Client: My target is a bacterial HMA domain-containing protein, with this sequence: MTKVVLSVPAIDCEHCEHAVTTALHPLAGVQSVKVDIEAKLVHLEFDEGQLSLAKVKSVLAEEDYPVESVATFR

My starting nanobody is: EVQLVESGGGLVQAGGSLRLFCAASGFTLSDYGAAWLRQAPGKRREWVALITDDGNTMYADSVKDRFTISRDNAKNTVSLQMNSLKPEDTAIYFCARFADITFDLWGQGTQVTVSS

The predicted pose of the binder on its target:
């Protein structure tokens, strides 16, 4: 399992949170998605064997929530 | 007692530099992520910089290339070097511990005021 935090500056409300979680939760390999609206951060835990970070970024960009930066946690 | 304490805030002229410090007590800061957030008057608190437990760093676009987050494991502190300060950087700056996808521990905040 891979844990990442994504900075997503377009997040500013609960509607944005819902849009992001709805886009990511159905992707194969996603274990958890949490959005911190105030910080504009998305925490994602996923299986890199099923889902690539590039695909995650692509999905969010298509929804008008482009990822600014990525940080990986242990 | 588990806590974070910020220091180093103050008044500085535009174009100047300031270094903030965040001291952790009651836990080992390097076992977690840590972040700086800020809140300007009348605005929502926003993330500024984050350092992971592995030492990876991430910055908001508004401060990229001007601010540097770093961690001193020997002193159990996180710091924020702020260069090329602008009036829009004026805010209360908070240190926070990042664990399990949340900011679960916060300092009291330190005021940074940038005059033009």
């Amino acid at each position: 399992m891979t844990k990442v935090v994504l900075s997503v500056p377009a997040i500013d409300c609960e509607h944005c949170e819902h849009a992001v979680t709805t886009a990511l939760h159905p992707l194969a390999g996603v274990q958890s998605v949490k959005v911190d609206i105030e910080a504009k951060l998305v925490h994602l835990e996923f299986d890199e064997g099923q889902l690539s970070l590039a695909k995650v970024k692509s999905v969010l960009a298509e929804e008008d929530y482009p990822v600014e930066s990525v940080a990986t946690f242990r | 007692e588990v806590q974070l304490v910020e220091s180093g805030g103050g008044l500085v002229q535009a174009g100047g530099s300031l270094r903030l410090f965040c001291a952790a007590s009651g836990f080992t800061l390097s076992d977690y992520g840590a972040a700086w957030l800020r809140q300007a008057p009348g605005k929502r608190r926003e993330w500024v910089a984050l350092i992971t437990d592995d030492g990876n760093t991430m910055y908001a676009d508004s401060v990229k290339d001007r601010f540097t987050i770093s961690r001193d494991n020997a002193k159990n502190t996180v710091s924020l070097q702020m260069n090329s300060l602008k009036p829009e950087d004026t805010a209360i700056y908070f240190c926070a511990r990042f664990a399990d996808i949340t900011f679960d521990l916060w300092g009291q905040g330190t005021q940074v005021t940038v005059s033009s």

Which site are we discussing?

Consultant: A surface of strands and adjoining loops, including the target's Lys34 to His43 and Glu68 to Arg74. Numbering is sequential along each chain, rather than by an antibody scheme. All structures and binding effects here are computed, and none has been measured.

Client: Before I put D100E on the order sheet, does it hurt binding?

Consultant: No, it's predicted to be essentially neutral. The starting nanobody has no reliably modelled position on the target, and the mutant's Glu100, in CDR3, makes no lasting contact. The start remains our reference, the best design so far.

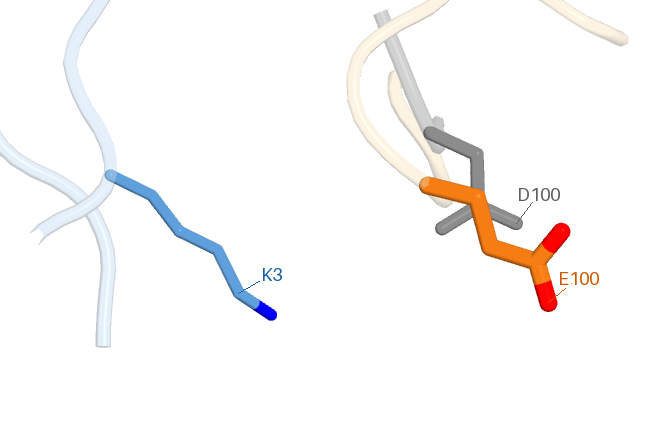
D100E near target Lys3, with the old side chain gray, the new one orange and target residues blue. Each close-up shows one of several predicted models, with close polar atoms joined by dashes; the text follows the consensus of the predictions, so the two can differ.

Client: Might the D53Q, D54Y, M58I mutant bind more poorly?

Consultant: Yes, poorer binding is expected. These CDR2 mutations remove two negative charges and replace a flexible methionine with a branched side chain. Neither design docks convincingly, so contacts can't explain the decline.

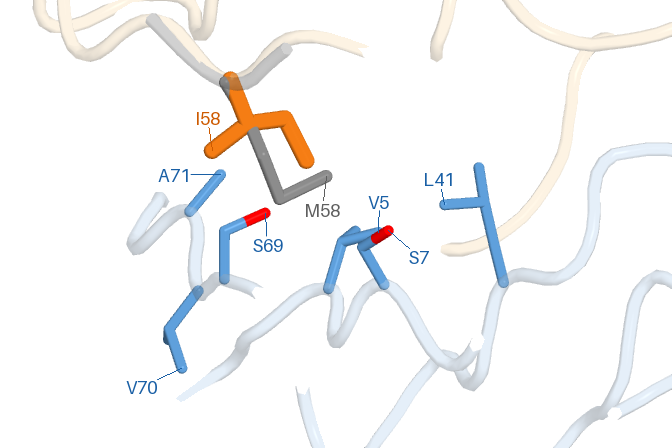
M58I with target Val5, Ser7, Leu41 and Ser69 to Ala71.

Client: True or false: the G33L, F98Y, T102K mutant binds less tightly than the reference.

Consultant: False; it's predicted to bind far more tightly, and becomes the reference. A definite pose emerges, with CDR1's Leu33 against target Phe73. In CDR3, Tyr98 hydrogen-bonds to target Asp36 and rests against it, Leu41 and His43, while Lys102 only grazes Asp36. The added hydrophobic bulk and hydroxyl plausibly help, but the mutations share the credit.

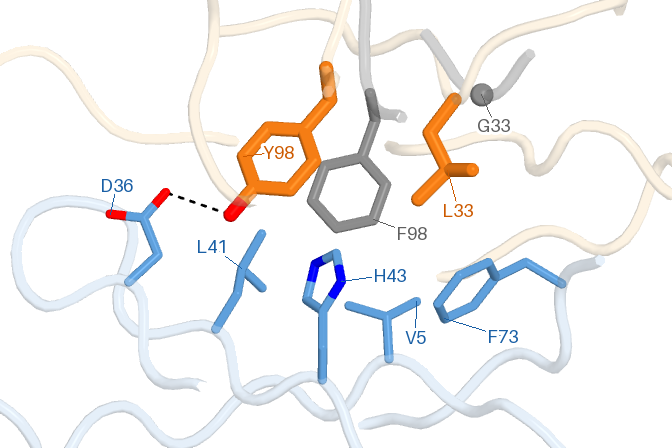
F98Y and G33L with target Asp36, Leu41, His43 and Phe73.

Client: Is binding preserved, improved or reduced following T57F, Y59F and Y98W?

Consultant: Greatly reduced, in the prediction. In the reference, CDR2's Thr57 brushes target Val70 and Ala71, and Tyr59's backbone bonds to target Ser69. The mutant has no dependable pose. Tryptophan is bulkier and lacks Tyr98's hydroxyl, though any of the three could be responsible.

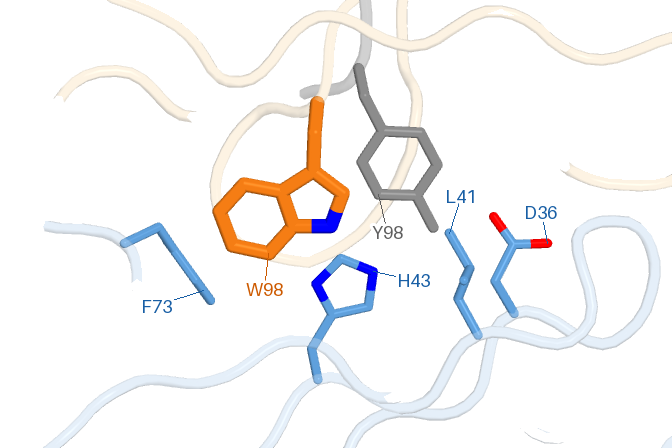
Y98W with target Asp36, Leu41, His43 and Phe73.

Client: In what direction, if any, would D54A move binding?

Consultant: Upward, by prediction, making this the reference. CDR2's Asp54 forms a salt bridge with target Arg74; alanine keeps only the packing. Binder Asp53 also loses its salt bridge to Arg74, and Asn56 a hydrogen bond to target Thr72, while framework Trp47 gains packing against target Ala39. The contacts don't readily explain the gain; perhaps adjacent carboxylates are costly to bury.

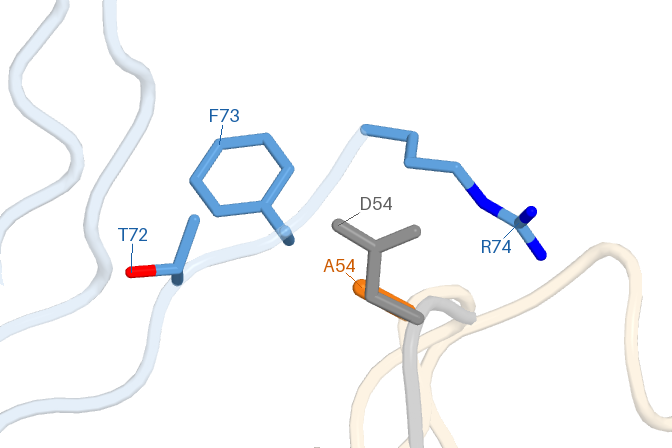
D54A with target Thr72, Phe73 and Arg74.

Client: Before I order D100E on this background, does it hurt?

Consultant: No, it should be essentially neutral, so the reference stands. Neither acid holds a target contact, and losing binder Trp47's packing against Ala39 appears tolerable.

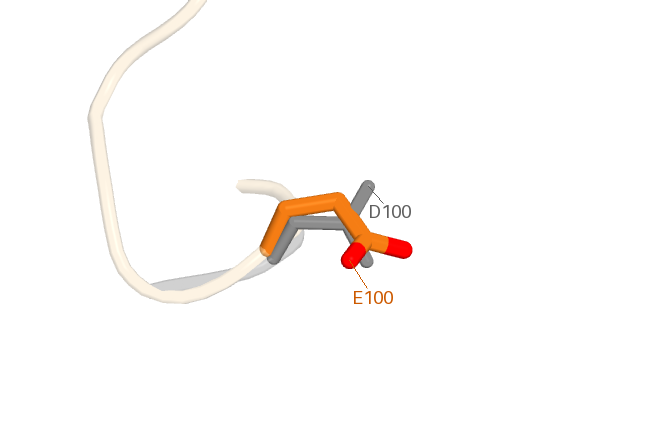
D100E, with no target residue near enough to draw.

Client: Might A99R, D100E and I101P together weaken binding?

Consultant: Yes, much poorer binding is expected. CDR3's Ile101 lies against target Lys34, Asp36 and His43, whereas proline just skims Lys34. Glu100 now meets Lys34, and Arg99 finds no steady partner. Despite new packing elsewhere, three hydrogen bonds to the target disappear: Trp47 to Ala39's backbone, Tyr59 to Ser69, and Tyr98 to Asp36.

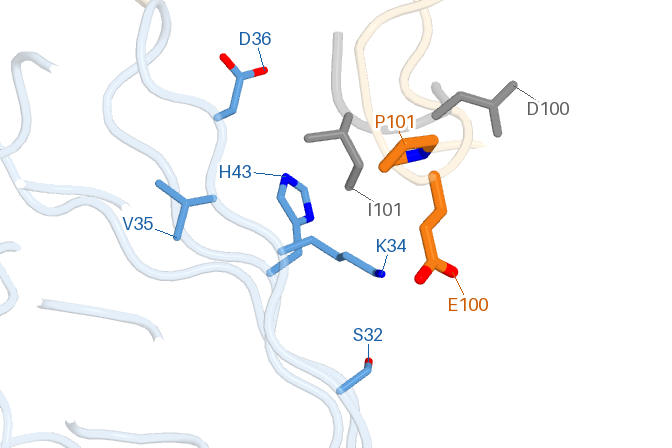
I101P and D100E with target Lys34, Asp36 and His43.

Client: True or false: Y98T binds less tightly than the reference.

Consultant: True, far less tightly in the model. Threonine scarcely reaches target His43 and gives up tyrosine's contacts with Asp36 and Leu41, presumably because it's too short. Binder Trp47 and Tyr59 lose their hydrogen bonds too, and a new salt bridge from Arg45 to target Glu38 doesn't compensate.

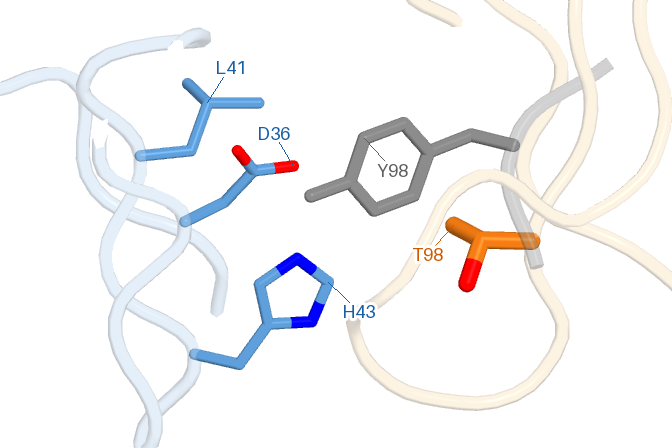
Y98T with target Asp36, Leu41 and His43.

Client: Is binding preserved, improved or reduced following S30T, Y98R and I101L?

Consultant: Predicted binding is sharply reduced, with no settled pose. CDR1's Ser30 has no stable contact to lose, whereas Tyr98 and Ile101 both cover target Asp36 and His43, making the CDR3 mutations the likelier causes.

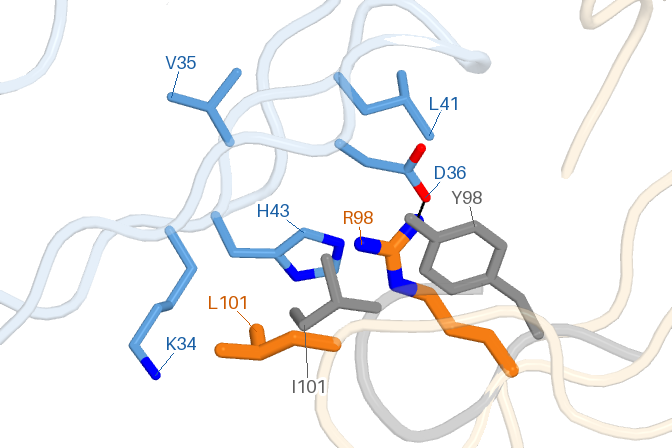
Y98R and I101L with target Lys34, Asp36, Leu41 and His43.

Client: Which way, if any, would I101P alone move binding?

Consultant: Downward, the model suggests. Proline keeps isoleucine's contact with target Lys34 but drops Asp36 and His43. Binder Trp47, Tyr59 and Tyr98 lose their hydrogen bonds, although framework Arg44 and Arg45 pick up target Asp12 and Glu38. Proline's constrained backbone may reshape CDR3 and shift the nanobody.

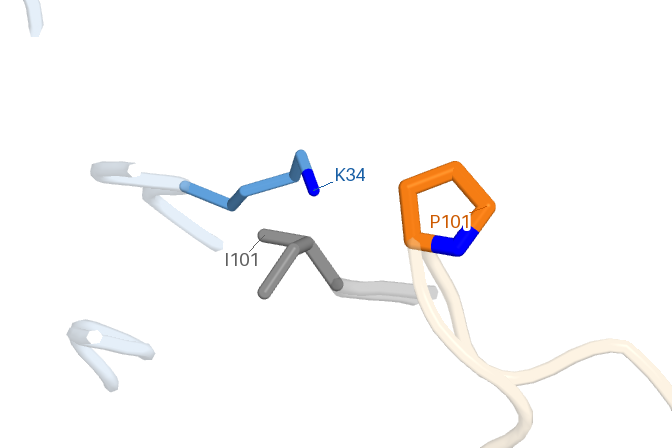
I101P near target Lys34, with the old binder laid onto the new pose.

Client: Before I order D53N, T57Y and Y98R together, do they hurt binding?

Consultant: Yes, predicted binding suffers badly, and no credible pose remains. The reference's Asp53 packs and hydrogen-bonds with target Arg74, while Thr57 is peripheral. Arginine at 98 might seem suited to target Asp36, but it sacrifices the aromatic ring. The individual effects can't be separated.

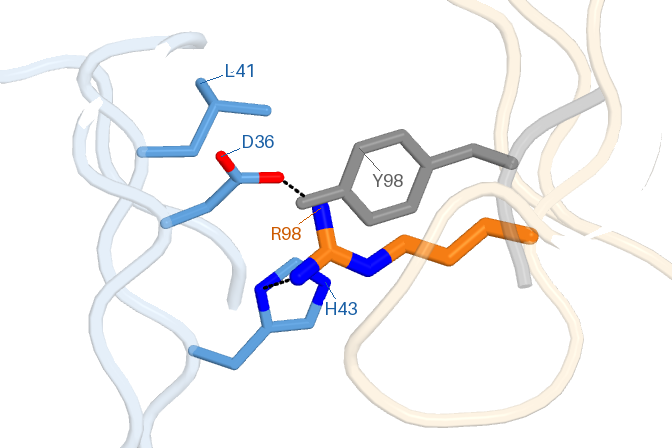
Y98R with target Asp36, Leu41 and His43.

Client: Might the D53Y, Y59A, Y98G mutant bind more poorly?

Consultant: Yes, far poorer binding is expected, and its placement is uncertain. The original residues hydrogen-bond to target Arg74, Ser69 and Asp36 respectively. Removing two rings and adding one at 53 probably disturbs several parts of the interface together.

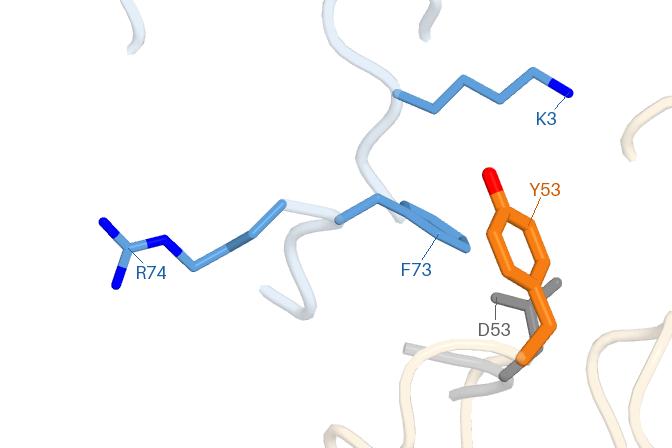
D53Y with target Lys3, Phe73 and Arg74.

Client: True or false: N56S binds less tightly than the reference.

Consultant: False; computed binding is roughly equal. Like asparagine, the small polar serine in CDR2 touches target Ala71 and bonds to Thr72's backbone. It adds packing against Thr72, while binder Tyr59's bond to Ser69 goes. The reference keeps Asn56.

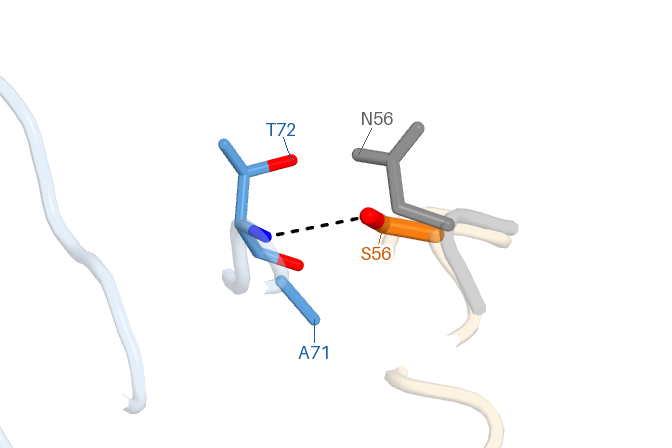
N56S with target Ala71 and Thr72.

Client: Is binding preserved, improved or reduced following Y98L?

Consultant: Heavily reduced, by prediction. Leucine contacts target His43 and Phe73 but can't replace tyrosine's hydrogen bond to Asp36. Binder Ile101 also leaves Asp36, and Tyr59 and Asp61 lose their backbone bonds. Hydrophobicity alone seems insufficient.

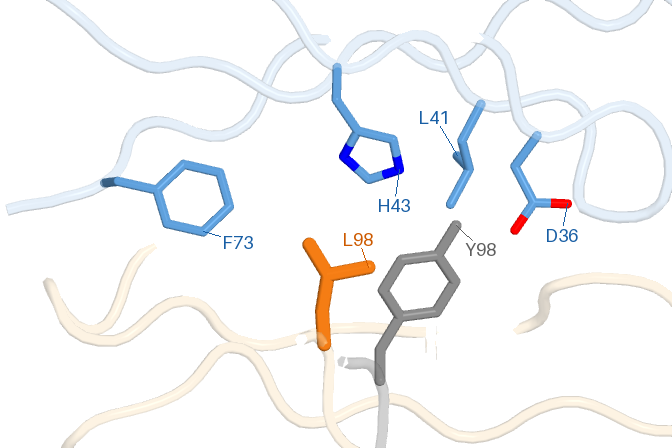
Y98L with target Asp36, Leu41, His43 and Phe73.

Client: In what direction, if any, would N56D, Y59F and Y98I move binding?

Consultant: Steeply downward in the model. Asp56 keeps asparagine's contacts and adds a hydrogen bond to target Thr72, and Phe59 retains the backbone bond to Ser69. Ile98, however, loses target Asp36 and hardly meets Leu41 or His43, while binder Trp47 lets go of Ala39. That points to Y98I without isolating it.

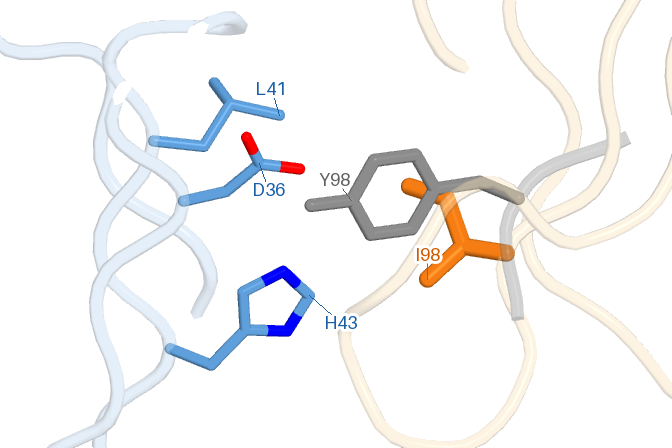
Y98I with target Asp36, Leu41 and His43.

Client: Before Y98V goes on the order sheet, does it hurt binding?

Consultant: Yes, binding is expected to suffer severely. Of tyrosine's target partners, valine keeps only His43, probably for lack of reach and a hydroxyl. As with leucine, the binder's backbone bonds to target Glu68 and Ser69 vanish.

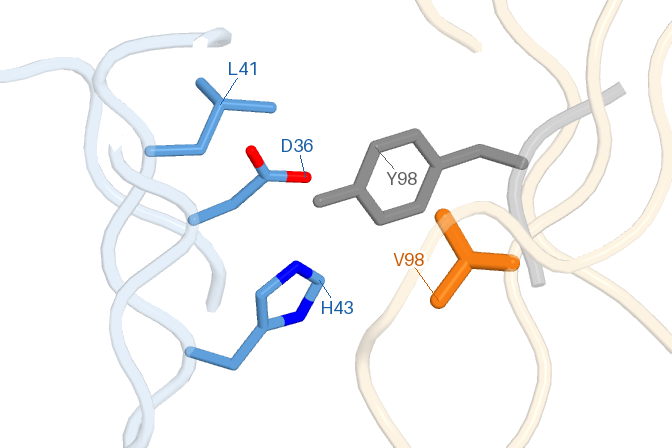
Y98V with target Asp36, Leu41 and His43.

Client: Might S30G bind more poorly?

Consultant: No; predicted binding is similar. Neither serine nor glycine at this CDR1 position steadily engages the target, and the reference is unchanged.

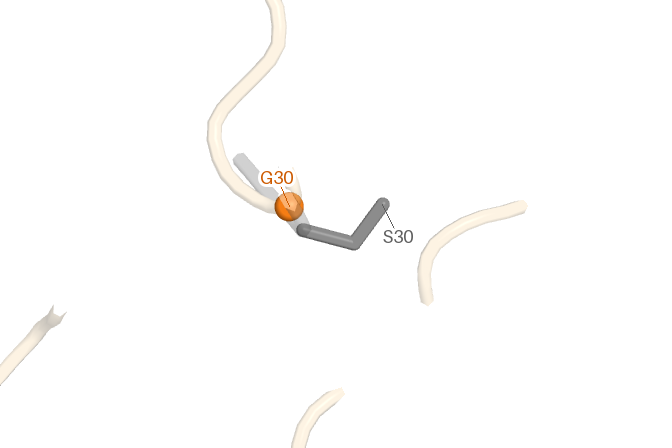
S30G, with no target residue within drawing distance.

Client: True or false: D53E binds less tightly than the reference.

Consultant: True, it's predicted to bind far less tightly. Asp53 nestles against target Arg74, with hydrogen bonds involving the backbone of each. Glutamate loses all that and only brushes target Phe73, and binder Tyr59's bond goes too. The charge is the same, so the extra methylene probably spoils the fit.

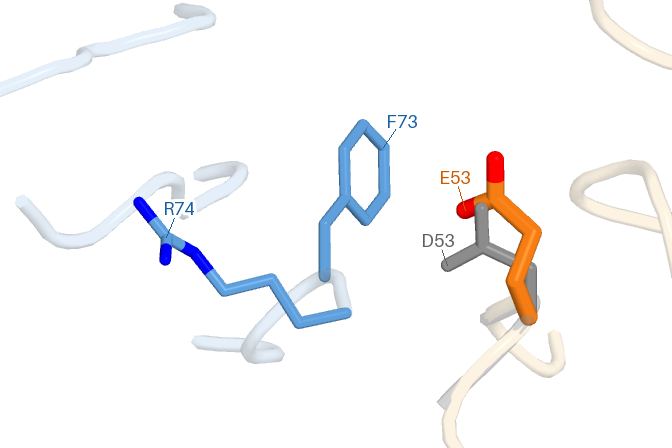
D53E with target Phe73 and Arg74.

Client: Which design is best overall?

Consultant: The one carrying G33L, D54A, F98Y and T102K. It's predicted to bind far better than the start, with moderate confidence in the interface. Its sequence is: EVQLVESGGGLVQAGGSLRLFCAASGFTLSDYLAAWLRQAPGKRREWVALITDAGNTMYADSVKDRFTISRDNAKNTVSLQMNSLKPEDTAIYFCARYADIKFDLWGQGTQVTVSS

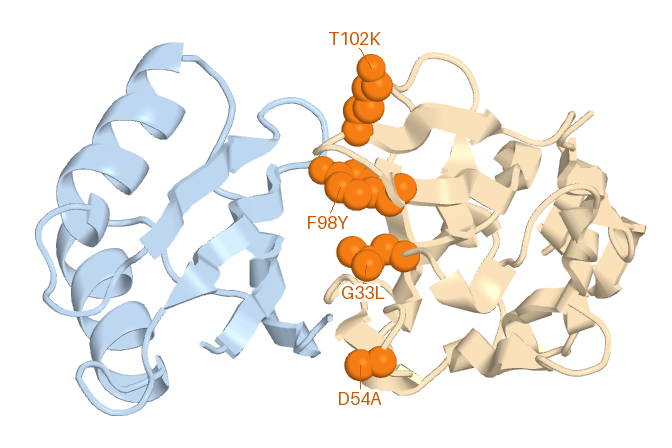
The whole final complex, with the target pale blue, the binder pale orange and side chains that differ from the start as orange spheres.

Client: So what does this target want from a binder?

Consultant: The predictions favor tyrosine at binder position 98, combining a ring against target Leu41 and His43 with a hydrogen bond to Asp36, and hydrophobic Ile101 beside it. At target Arg74, they favor the binder's short Asp53 followed by small, neutral Ala54.

Binder Leu33 covers target Phe73, Trp47 covers Ser7, Ala39 and Leu41, and Met58 spans Val5, Ser7 and Ser69 to Ala71, although no mutant isolates their contributions. Binder Thr52 and Asn56 bond to target Thr72's backbone, while Tyr59 and Asp61 use their own backbones to hold Ser69 and Glu68.

On the binder, the models tolerate glycine at 30, serine at 56 and glutamate at 100. They argue against smaller, nonaromatic residues at 98, proline at 101 and a longer acid at 53, and a salt bridge gained elsewhere is no assurance of better predicted binding.